The target is a DUF6894 family protein from an unclassified Sphingomonas, possibly a single domain of it: MQRFFIHVWNGTGFVPDEEGQELPGPEAAVETAIDSVRSIVSEDARYGLIDLDGRVRVDDARGQTVAELAFRDAFTLRLEGDGS

The starting antibody Fv, numbered sequentially along each chain: VH: EVQLVESGGGLVQPGGSLRLSCAASGFTYSDYNVHWVRQAPGKGLEWVAEFNSKGDETYYADSVKGRFTISADTSKNTAYLQMNSLRAEDTAVYYCARGDYDEEFGTQLNYPAYWGQGTLVTVSS VL: DIQMTQSPSSLSASVGDRVTITCRASQSVYWSLAWYQQKPGKAPKLLIYSASQLLSGVPSRFSGSRSGTDFTLTISSLQPEDFATYYCQQRAGDVYTFGQGTKVEIK

Computed backbone of the complex, before any changes:
């Protein structure tokens, strides 16, 4: 178990993770970050907004950035073609 | 304008001591992690030490542990590398480096993004 | 310590060529991998952090990728200013080890 910090920037502001979370390793921390992004975007979608203007950064306890993802990277988008 | 300037390099005999300084200017924050990286003439890069401003933690390469001490004086925006019991294999250009400020995250990126131009340390009889 | 094996040690290329450089870690470093460029007489310059994240101000022709313990730096269309020595560095272990470097020379 290691402590990871999952920080979010959502296009309008920075939301730090000051407490962090104990997780089995970097892969689990990235999965947790993806889940957090999906939760954020899903909540906005309840009110008619799909907002992918954001990023998430996973840091370890030594302050090393383990991974960084755009909100878009947490999704596979399927859209109609242009003009459909 | 971000600048890092190393000083204190020179010629020293084996077993001698030397203190390197890394003065920083142009930063919007004074609390960055500081790294020392060295490069022997004609050779590759070798990480030497890190001062982590979070909790004032220090980390060292095995080749220098017990002989080198990294420290920082945030009031002077300067980091130091105290080098004791110097050996010929310590001959190198010594660079200091610091992380970048990520304006979107409002935090430092703990990868060495800003580097000084280096100071040469020669350990020779 | 985690060893980083970089290949090739040197390569020759022409302006406009696609260049790839690889680093292999002796054990998992996850995404904690940086790429640097160094020109003679100059300090290293950070290009990529966290395996694939391009530092602000670095040209988009540079990219990084990870496959397990193998990492790749790609220059999609080599420019005259890209002739330099490139280093990877892992930042997952207790000490942050570099690869031995790859010199990219003009053909």
């Amino acid at each position: 178990m290691q402590r990871f910090f999952i920080h979010v920037w959502n296009g309008t502001g920075f939301v730090p993770d000051e407490e962090g979370q104990e997780l089995p390793g970097p892969e689990a921390a990235v999965e947790t970050a993806i889940d957090s992004v999906r939760s954020i975007v899903s909540e906005d979608a309840r009110y008619g907004l799909i907002d992918l203007d954001g990023r998430v950064r996973v840091d370890d306890a030594r302050g090393q950035t383990v991974a960084e993802l755009a909100f878009r990277d947490a999704f596979t988008l399927r859209l109609e073609g242009d003009g459909s | 304008e971000v600048q890092l300037v190393e000083s204190g390099g020179g010629l020293v005999q084996p077993g001698g001591s030397l203190r390197l300084s890394c003065a920083a200017s142009g930063f919007t924050y004074s609390d960055y992690n500081v790294h020392w990286v060295r490069q022997a003439p004609g050779k590759g890069l070798e990480w030497v030490a890190e001062f982590n401003s979070k909790g004032d933690e220090t980390y060292y390469a095995d080749s220098v542990k017990g002989r080198f001490t990294i420290s920082a004086d945030t009031s002077k925006n300067t980091a130091y590398l105290q080098m004791n019991s110097l050996r010929a294999e310590d001959t190198a250009v010594y660079y200091c480096a610091r992380g970048d400020y990520d304006e979107e995250f409002g935090t430092q990126l703990n990868y060495p993004a800003y580097w000084g131009q280096g100071t040469l340390v020669t350990v020779s009889s | 310590d985690i060893q980083m094996t970089q290949s090739p040690s040197s390569l020759s290329a022409s302006v406009g060529d696609r260049v790839t450089i690889t680093c292999r870690a002796s054990q998992s470093v996850y995404w904690s991998l940086a790429w640097y460029q160094q020109k003679p007489g100059k300090a290293p310059k950070l290009l990529i952090y966290s395996a694939s994240q391009l530092l602000s101000g670095v040209p988009s022709r540079f990219s990084g990728s990870r496959s397990g313990t193998d990492f790749t730096l790609t220059i999609s269309s080599l420019q005259p200013e890209d002739f330099a020595t490139y280093y990877c560095q892992q930042r997952a272990g207790d000490v942050y080890t570099f690869g031995q470097g790859t010199k990219v020379e003009i053909k």

All structures and binding effects here come from computation rather than measurement.

## Candidate 1

Heavy Tyr111 to Phe was paired with light Asp94 to Glu. The tyrosine had hydrogen-bonded to the target's Thr65 backbone, and the aspartate's backbone to target Arg62. The modelled interaction got weaker. Glu94 kept its bond, but Phe111, lacking a hydroxyl, only grazed Thr65, which may explain the decline.

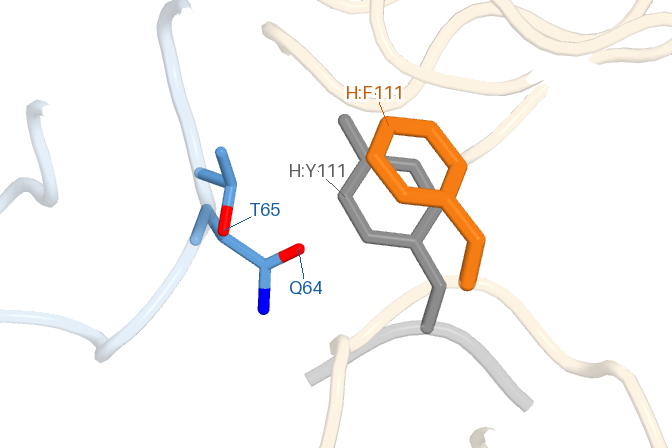
Heavy Tyr111 to Phe beside target Gln64 and Thr65, with the old side chain gray, the new one orange and target residues blue. Dashes in these pictures mark polar contacts in a single prediction; some don't hold up in repeat predictions, and the text doesn't count them.

## Candidate 2

Heavy Tyr111 to Phe returned with light Asp94 to Thr, again altering the partners of target Thr65 and Arg62. The predicted effect was negative. Both hydrogen bonds disappeared, and light Trp31 lost packing on target Glu27 and Val66. The missing hydroxyl was again a suspect, though not isolated.

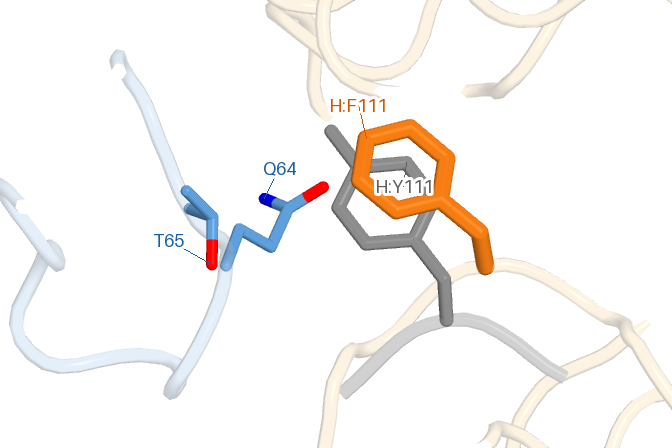
Heavy Tyr111 to Phe near target Gln64 and Thr65.

## Candidate 3

Light Tyr30 to Leu replaced a CDR-L1 ring resting on target Pro26 and Glu27. The modelled interaction was essentially unchanged, and the baseline stayed. Leucine kept both contacts and reached target Val66, so an aromatic ring seemed unnecessary. Nearby gains were perhaps offset by losses in CDR-H3.

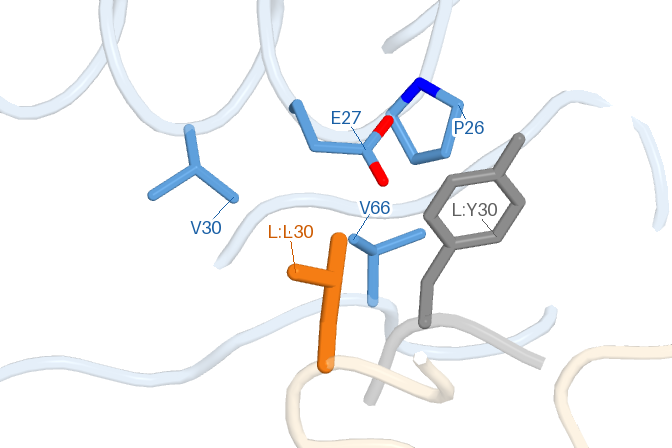
Light Tyr30 to Leu among target Pro26, Glu27, Val30 and Val66.

## Candidate 4

The mutations were heavy Asn52 to Ser and Gln108 to Tyr, with light Gln53 to Arg and Val95 to Pro. Asn52 and Gln53 had bonded to the backbones of target Arg62 and Glu68, respectively; the others contributed little contact. The predicted effect was neutral, and nothing was kept. Ser52 preserved its bond. Arg53 formed a salt bridge with Glu68 but approached target Arg55, so attraction and repulsion may have cancelled.

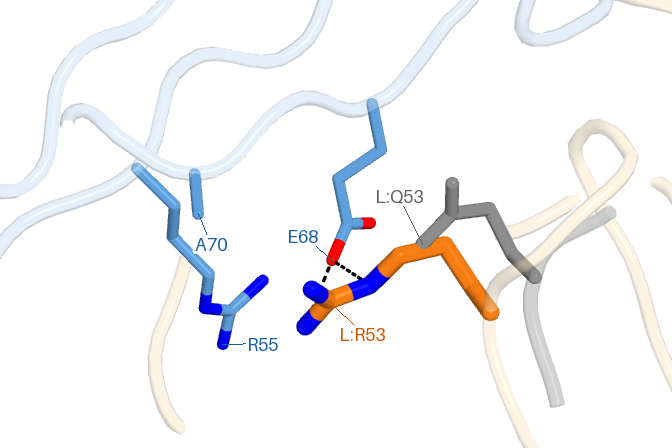
Light Gln53 to Arg near target Arg55 and Glu68.

## Candidate 5

Light Arg91 to Ser and Tyr96 to His changed CDR-L3 residues that had packed against and hydrogen-bonded to target Gln64 and Arg62, respectively. The pair was computed to be unfavorable. His96 retained its contacts, whereas the short serine scarcely reached Gln64, making it the likelier cause.

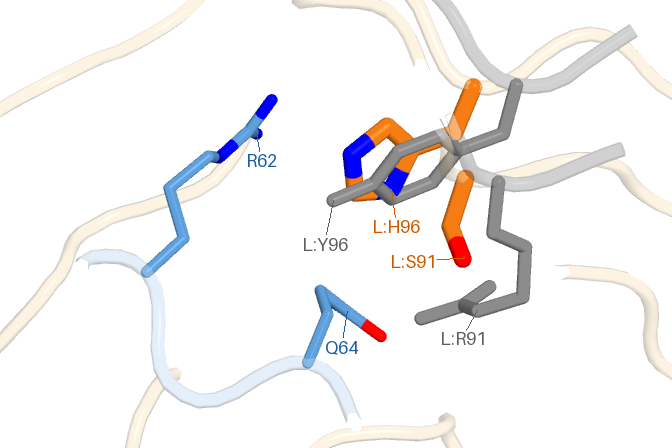
Light Tyr96 to His and Arg91 to Ser with target Arg62 and Gln64.

## Candidate 6

Heavy Asp102 to Glu and Gln108 to Asp accompanied light Trp31 to Tyr and Gln53 to His. On the target, Asp102 had bridged Arg55 and Arg57, Gln108 had grazed Arg57, Trp31 had covered Glu27, Val30 and Val66, and Gln53 had bonded to Glu68. The modelled interface deteriorated. Glu102 bridged only Arg57, His53 lost its bond, and the smaller Tyr31 gave up tryptophan's packing. These losses apparently outweighed a new bond from the Asp108 backbone to Arg57.

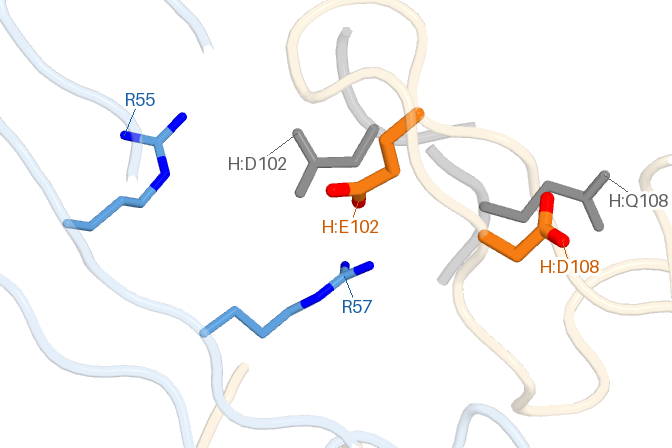
Heavy Asp102 to Glu and Gln108 to Asp facing target Arg55 and Arg57.

## Candidate 7

Heavy Glu50 to Gln and Phe105 to Leu joined light Arg91 to Leu and Tyr96 to Asp. Glu50 and Tyr96 had held target Arg62, Arg91 had held Gln64, and Phe105 had lain across a target patch including His7, Trp9, Phe14 and Arg57. By the model, this candidate was less likely to bind. Its placement was too uncertain to read contacts from, possibly because several anchors changed together.

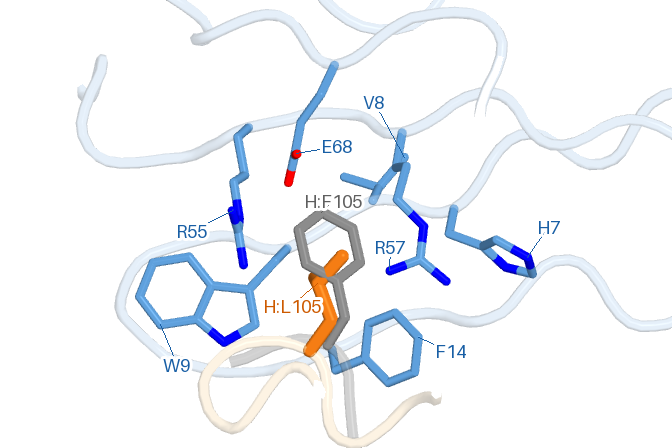
Heavy Phe105 to Leu with target His7, Trp9, Phe14 and Arg57.

## Candidate 8

Heavy Gly55 to Val altered a CDR-H2 position without stable contact, while light Tyr96 to His changed a partner of target Arg62. The modelled interaction got stronger, and this became the baseline. His96 let go, as did heavy Glu50, but Val55 and heavy Lys54 packed on Arg62 and light Asp94 formed a salt bridge with it. Valine plausibly gave the arginine a nonpolar surface to rest on, although its effect was not isolated.

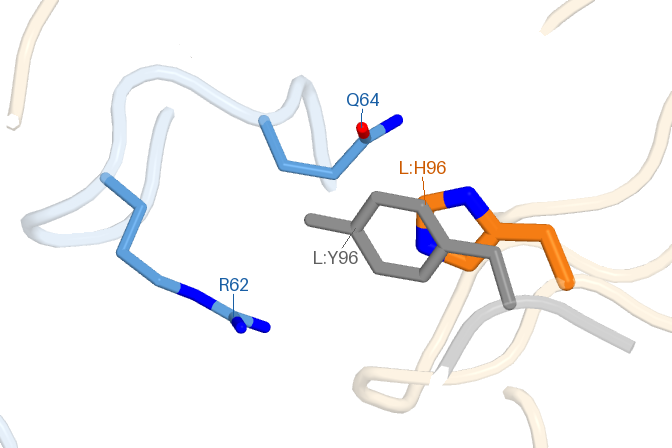
Light Tyr96 to His near target Arg62 and Gln64.

## Candidate 9

Light Gly93 to Arg added a charged side chain where glycine had brushed target Arg62. The predicted effect was negligible, leaving the baseline in place. The arginine found no lasting partner, which probably explains the indifference.

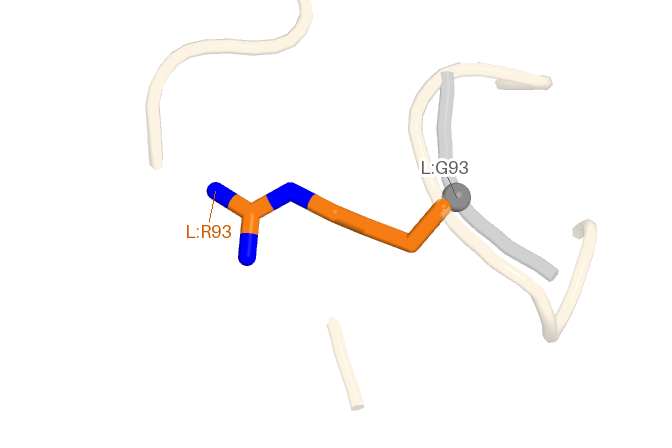
Light Gly93 to Arg, with no target residue close enough to draw.

## Candidate 10

Heavy Tyr59 to Asn came with light Tyr49 to Val. Tyr59 now only skimmed target Arg62, while framework Tyr49 packed on and hydrogen-bonded to target Glu68. The change was computed to be unfavorable. Asn59 remained marginal, but Val49, short and without a hydrogen-bond donor in its side chain, lost Glu68, the likelier cost.

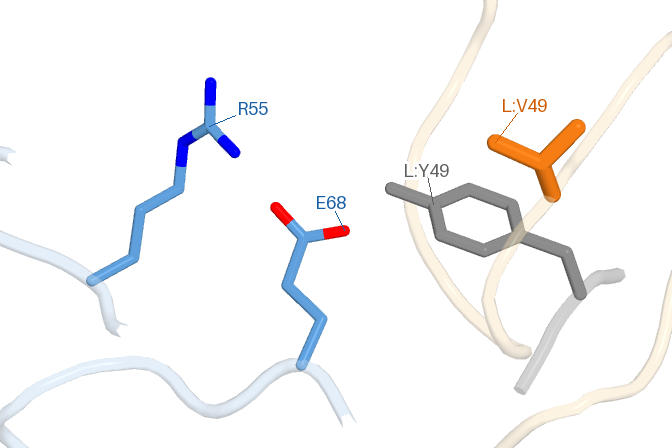
Light Tyr49 to Val near target Arg55 and Glu68.

## Candidate 11

The heavy chain took Val55 to Ala, Phe105 to Trp, Asn110 to Leu and Tyr111 to His. The old residues had engaged the target's Arg62, Trp9 patch, Gln64 and Thr65, respectively. The modelled interface deteriorated sharply. Trp105 retained only target Phe14, suggesting a ring too large for the site. Ala55 barely reached Arg62, Leu110 traded a hydrogen bond for packing, and His111 lost contact, so the damage was probably shared.

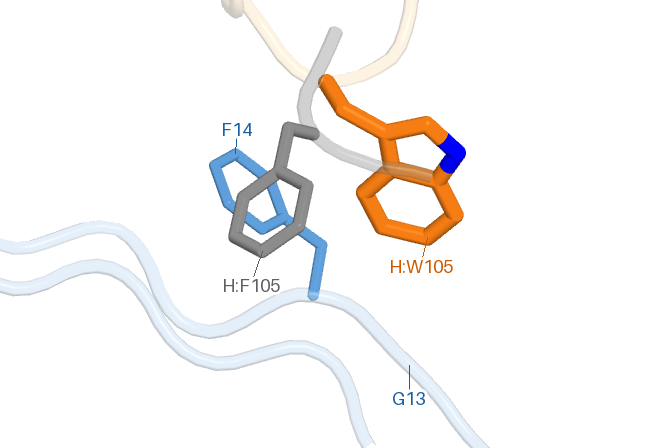
Heavy Phe105 to Trp near target Gly13 and Phe14, with the old binder laid onto the new pose.

## Candidate 12

Heavy Phe105 to Tyr and Tyr111 to Leu were combined with light Ser32 to Val and Arg91 to Asn. Phe105 had covered the target's Trp9 patch, Tyr111 and Arg91 had bonded to Thr65 and Gln64, and Ser32 had grazed Thr65 and Val66. The predicted effect was negative. Tyr105 packed only on Trp9 and Phe14, as though its hydroxyl did not fit. Leu111 lost contact, Val32 added little, and Asn91 held Gln64 only through its backbone.

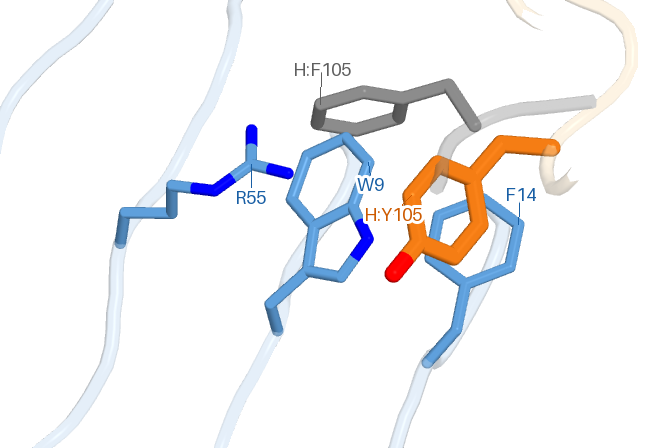
Heavy Phe105 to Tyr with target Trp9, Phe14 and Arg55, the old binder laid onto the new pose.

## Candidate 13

Heavy Asp102 to Asn and Thr107 to Ser went with light Ser28 to Lys and Arg91 to Gln. Asp102 had paired with target Arg55 and Arg57, and Arg91 with Gln64; the others were peripheral. The modelled interaction weakened. Neutral Asn102 lost its salt bridges and Gln91 its packing, suggesting that charge mattered at the first site and reach at the second.

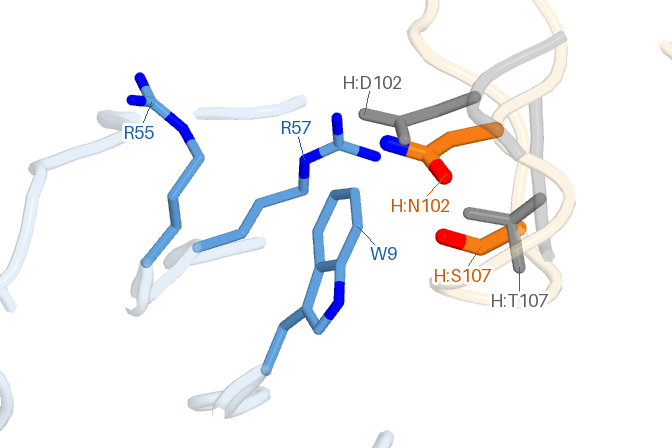
Heavy Asp102 to Asn and Thr107 to Ser near target Trp9, Arg55 and Arg57.

## Candidate 14

Heavy Lys54 to Tyr and light Arg91 to Glu replaced residues lying against target Arg62 and Gly63, and against Gln64, respectively. This candidate was less likely to bind, by the model. Both replacements preserved those contacts, so the contacts do not explain the result.

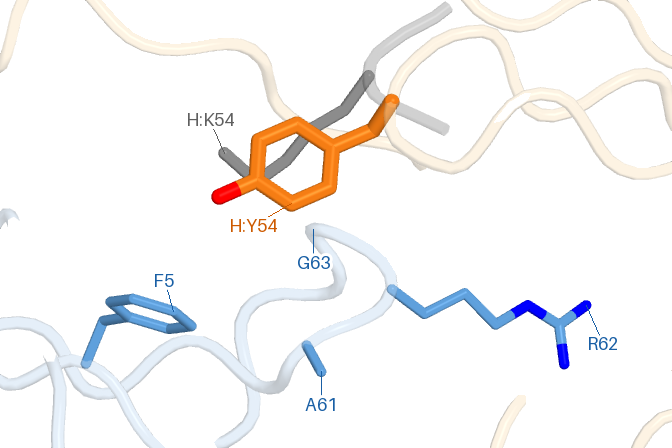
Heavy Lys54 to Tyr beside target Ala61, Arg62 and Gly63.

## Candidate 15

Heavy Lys54 to Asn and Tyr111 to Phe were tested with light Gln53 to Arg and Gly93 to Ser. On the target, Lys54 had packed on Arg62 and Gly63, Tyr111 and Gln53 had bonded to Thr65 and Glu68, and Gly93 had brushed Arg62. The combination was computed to be unfavorable. Arg53 bridged to Glu68, but light Tyr49 lost its bond there, Asn54 left Gly63, and Phe111 again forfeited the Thr65 bond, a plausible recurring cost.

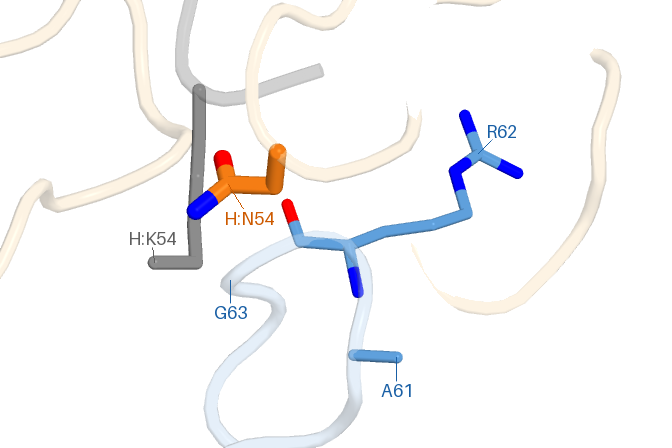
Heavy Lys54 to Asn beside target Ala61, Arg62 and Gly63.

## Candidate 16

Heavy Ser30 to Asp and Tyr59 to Leu joined light Tyr30 to Leu and Gln53 to Arg. The heavy residues had made little or no contact; Tyr30 had rested on target Pro26 and Glu27, and Gln53 on Glu68. The modelled interface improved, and all four were carried forward. Leu30 packed on target Pro26 and Val66, while Arg53 bridged to Glu68. Heavy Glu57 gained a salt bridge with target Arg62, and heavy Thr107 a bond to Arg57. Neither light mutation had brought a gain in earlier candidates, so the benefit may have depended on the combination.

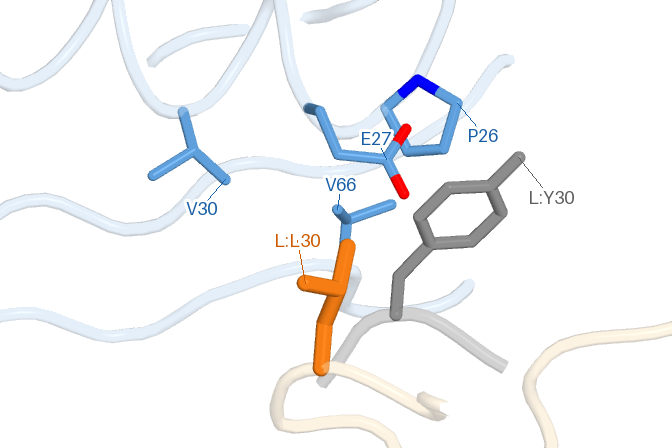
Light Tyr30 to Leu with target Pro26, Glu27, Val30 and Val66.

## Candidate 17

Heavy Asp100 to Leu changed a CDR-H3 residue without stable target contact. The predicted effect was positive, and the mutation was kept. Leucine also stayed off the target, but heavy Leu109 now packed on target Arg57, heavy Asn110 made a backbone bond with Gly63, and heavy Val55 reached Ala61. Light Arg53 lost its salt bridge. The gain was probably indirect, perhaps through a change in loop shape.

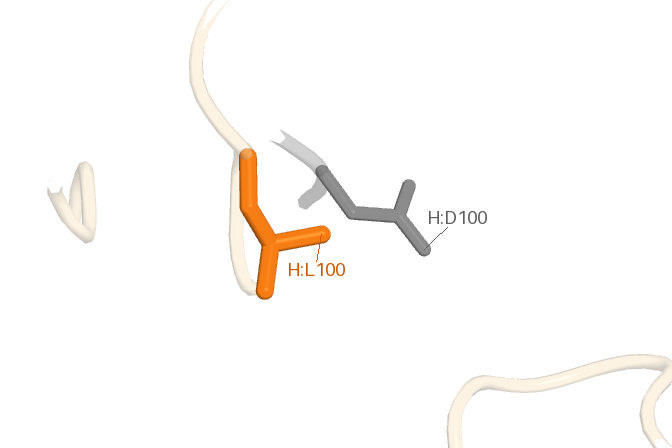
Heavy Asp100 to Leu, with no target residue near enough to draw.

## What the predictions favor

Candidate 17 was the best design, with a confidently modelled interface, and was far more likely to bind than the start, by the model: VH: EVQLVESGGGLVQPGGSLRLSCAASGFTYDDYNVHWVRQAPGKGLEWVAEFNSKVDETLYADSVKGRFTISADTSKNTAYLQMNSLRAEDTAVYYCARGLYDEEFGTQLNYPAYWGQGTLVTVSS VL: DIQMTQSPSSLSASVGDRVTITCRASQSVLWSLAWYQQKPGKAPKLLIYSASRLLSGVPSRFSGSRSGTDFTLTISSLQPEDFATYYCQQRAGDVHTFGQGTKVEIK

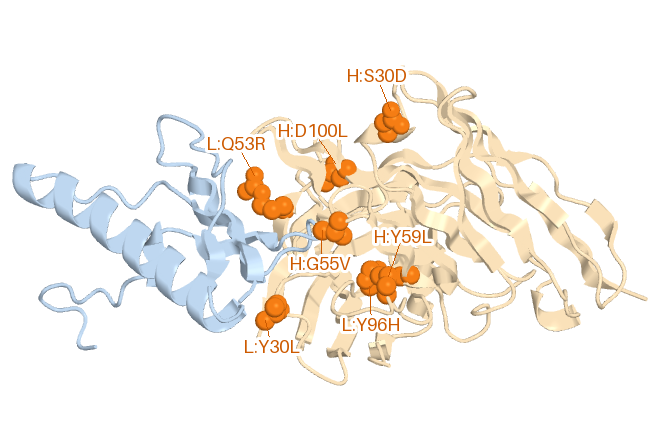
The final complex, with the target pale blue, the binder pale orange and side chains differing from the start as orange spheres.

The predictions favored phenylalanine at heavy 105 against target His7, Val8, Phe14 and Arg57, with acidic heavy Asp102 and Glu104 facing Arg57 and Arg55. Target Arg62 suited nonpolar packing from heavy Val55 and charge pairing from heavy Glu57 and light Asp94. Target Gln64 and Thr65 took hydrogen bonds from heavy Asn110, heavy Tyr111 and light Arg91. Light Leu30 and Trp31 supplied hydrophobic cover for target Pro26, Val66 and Leu69, while leucine at heavy 100 helped without direct contact.

Every candidate replacing heavy Asp102, Phe105 or Tyr111, or light Trp31, Tyr49 or Arg91, had a weaker predicted interaction. Those mutations always came with others, so their individual costs remain uncertain. The models nevertheless argue against resizing the ring at heavy 105, removing the hydroxyl at heavy 111, neutralizing heavy 102 or shortening light 91.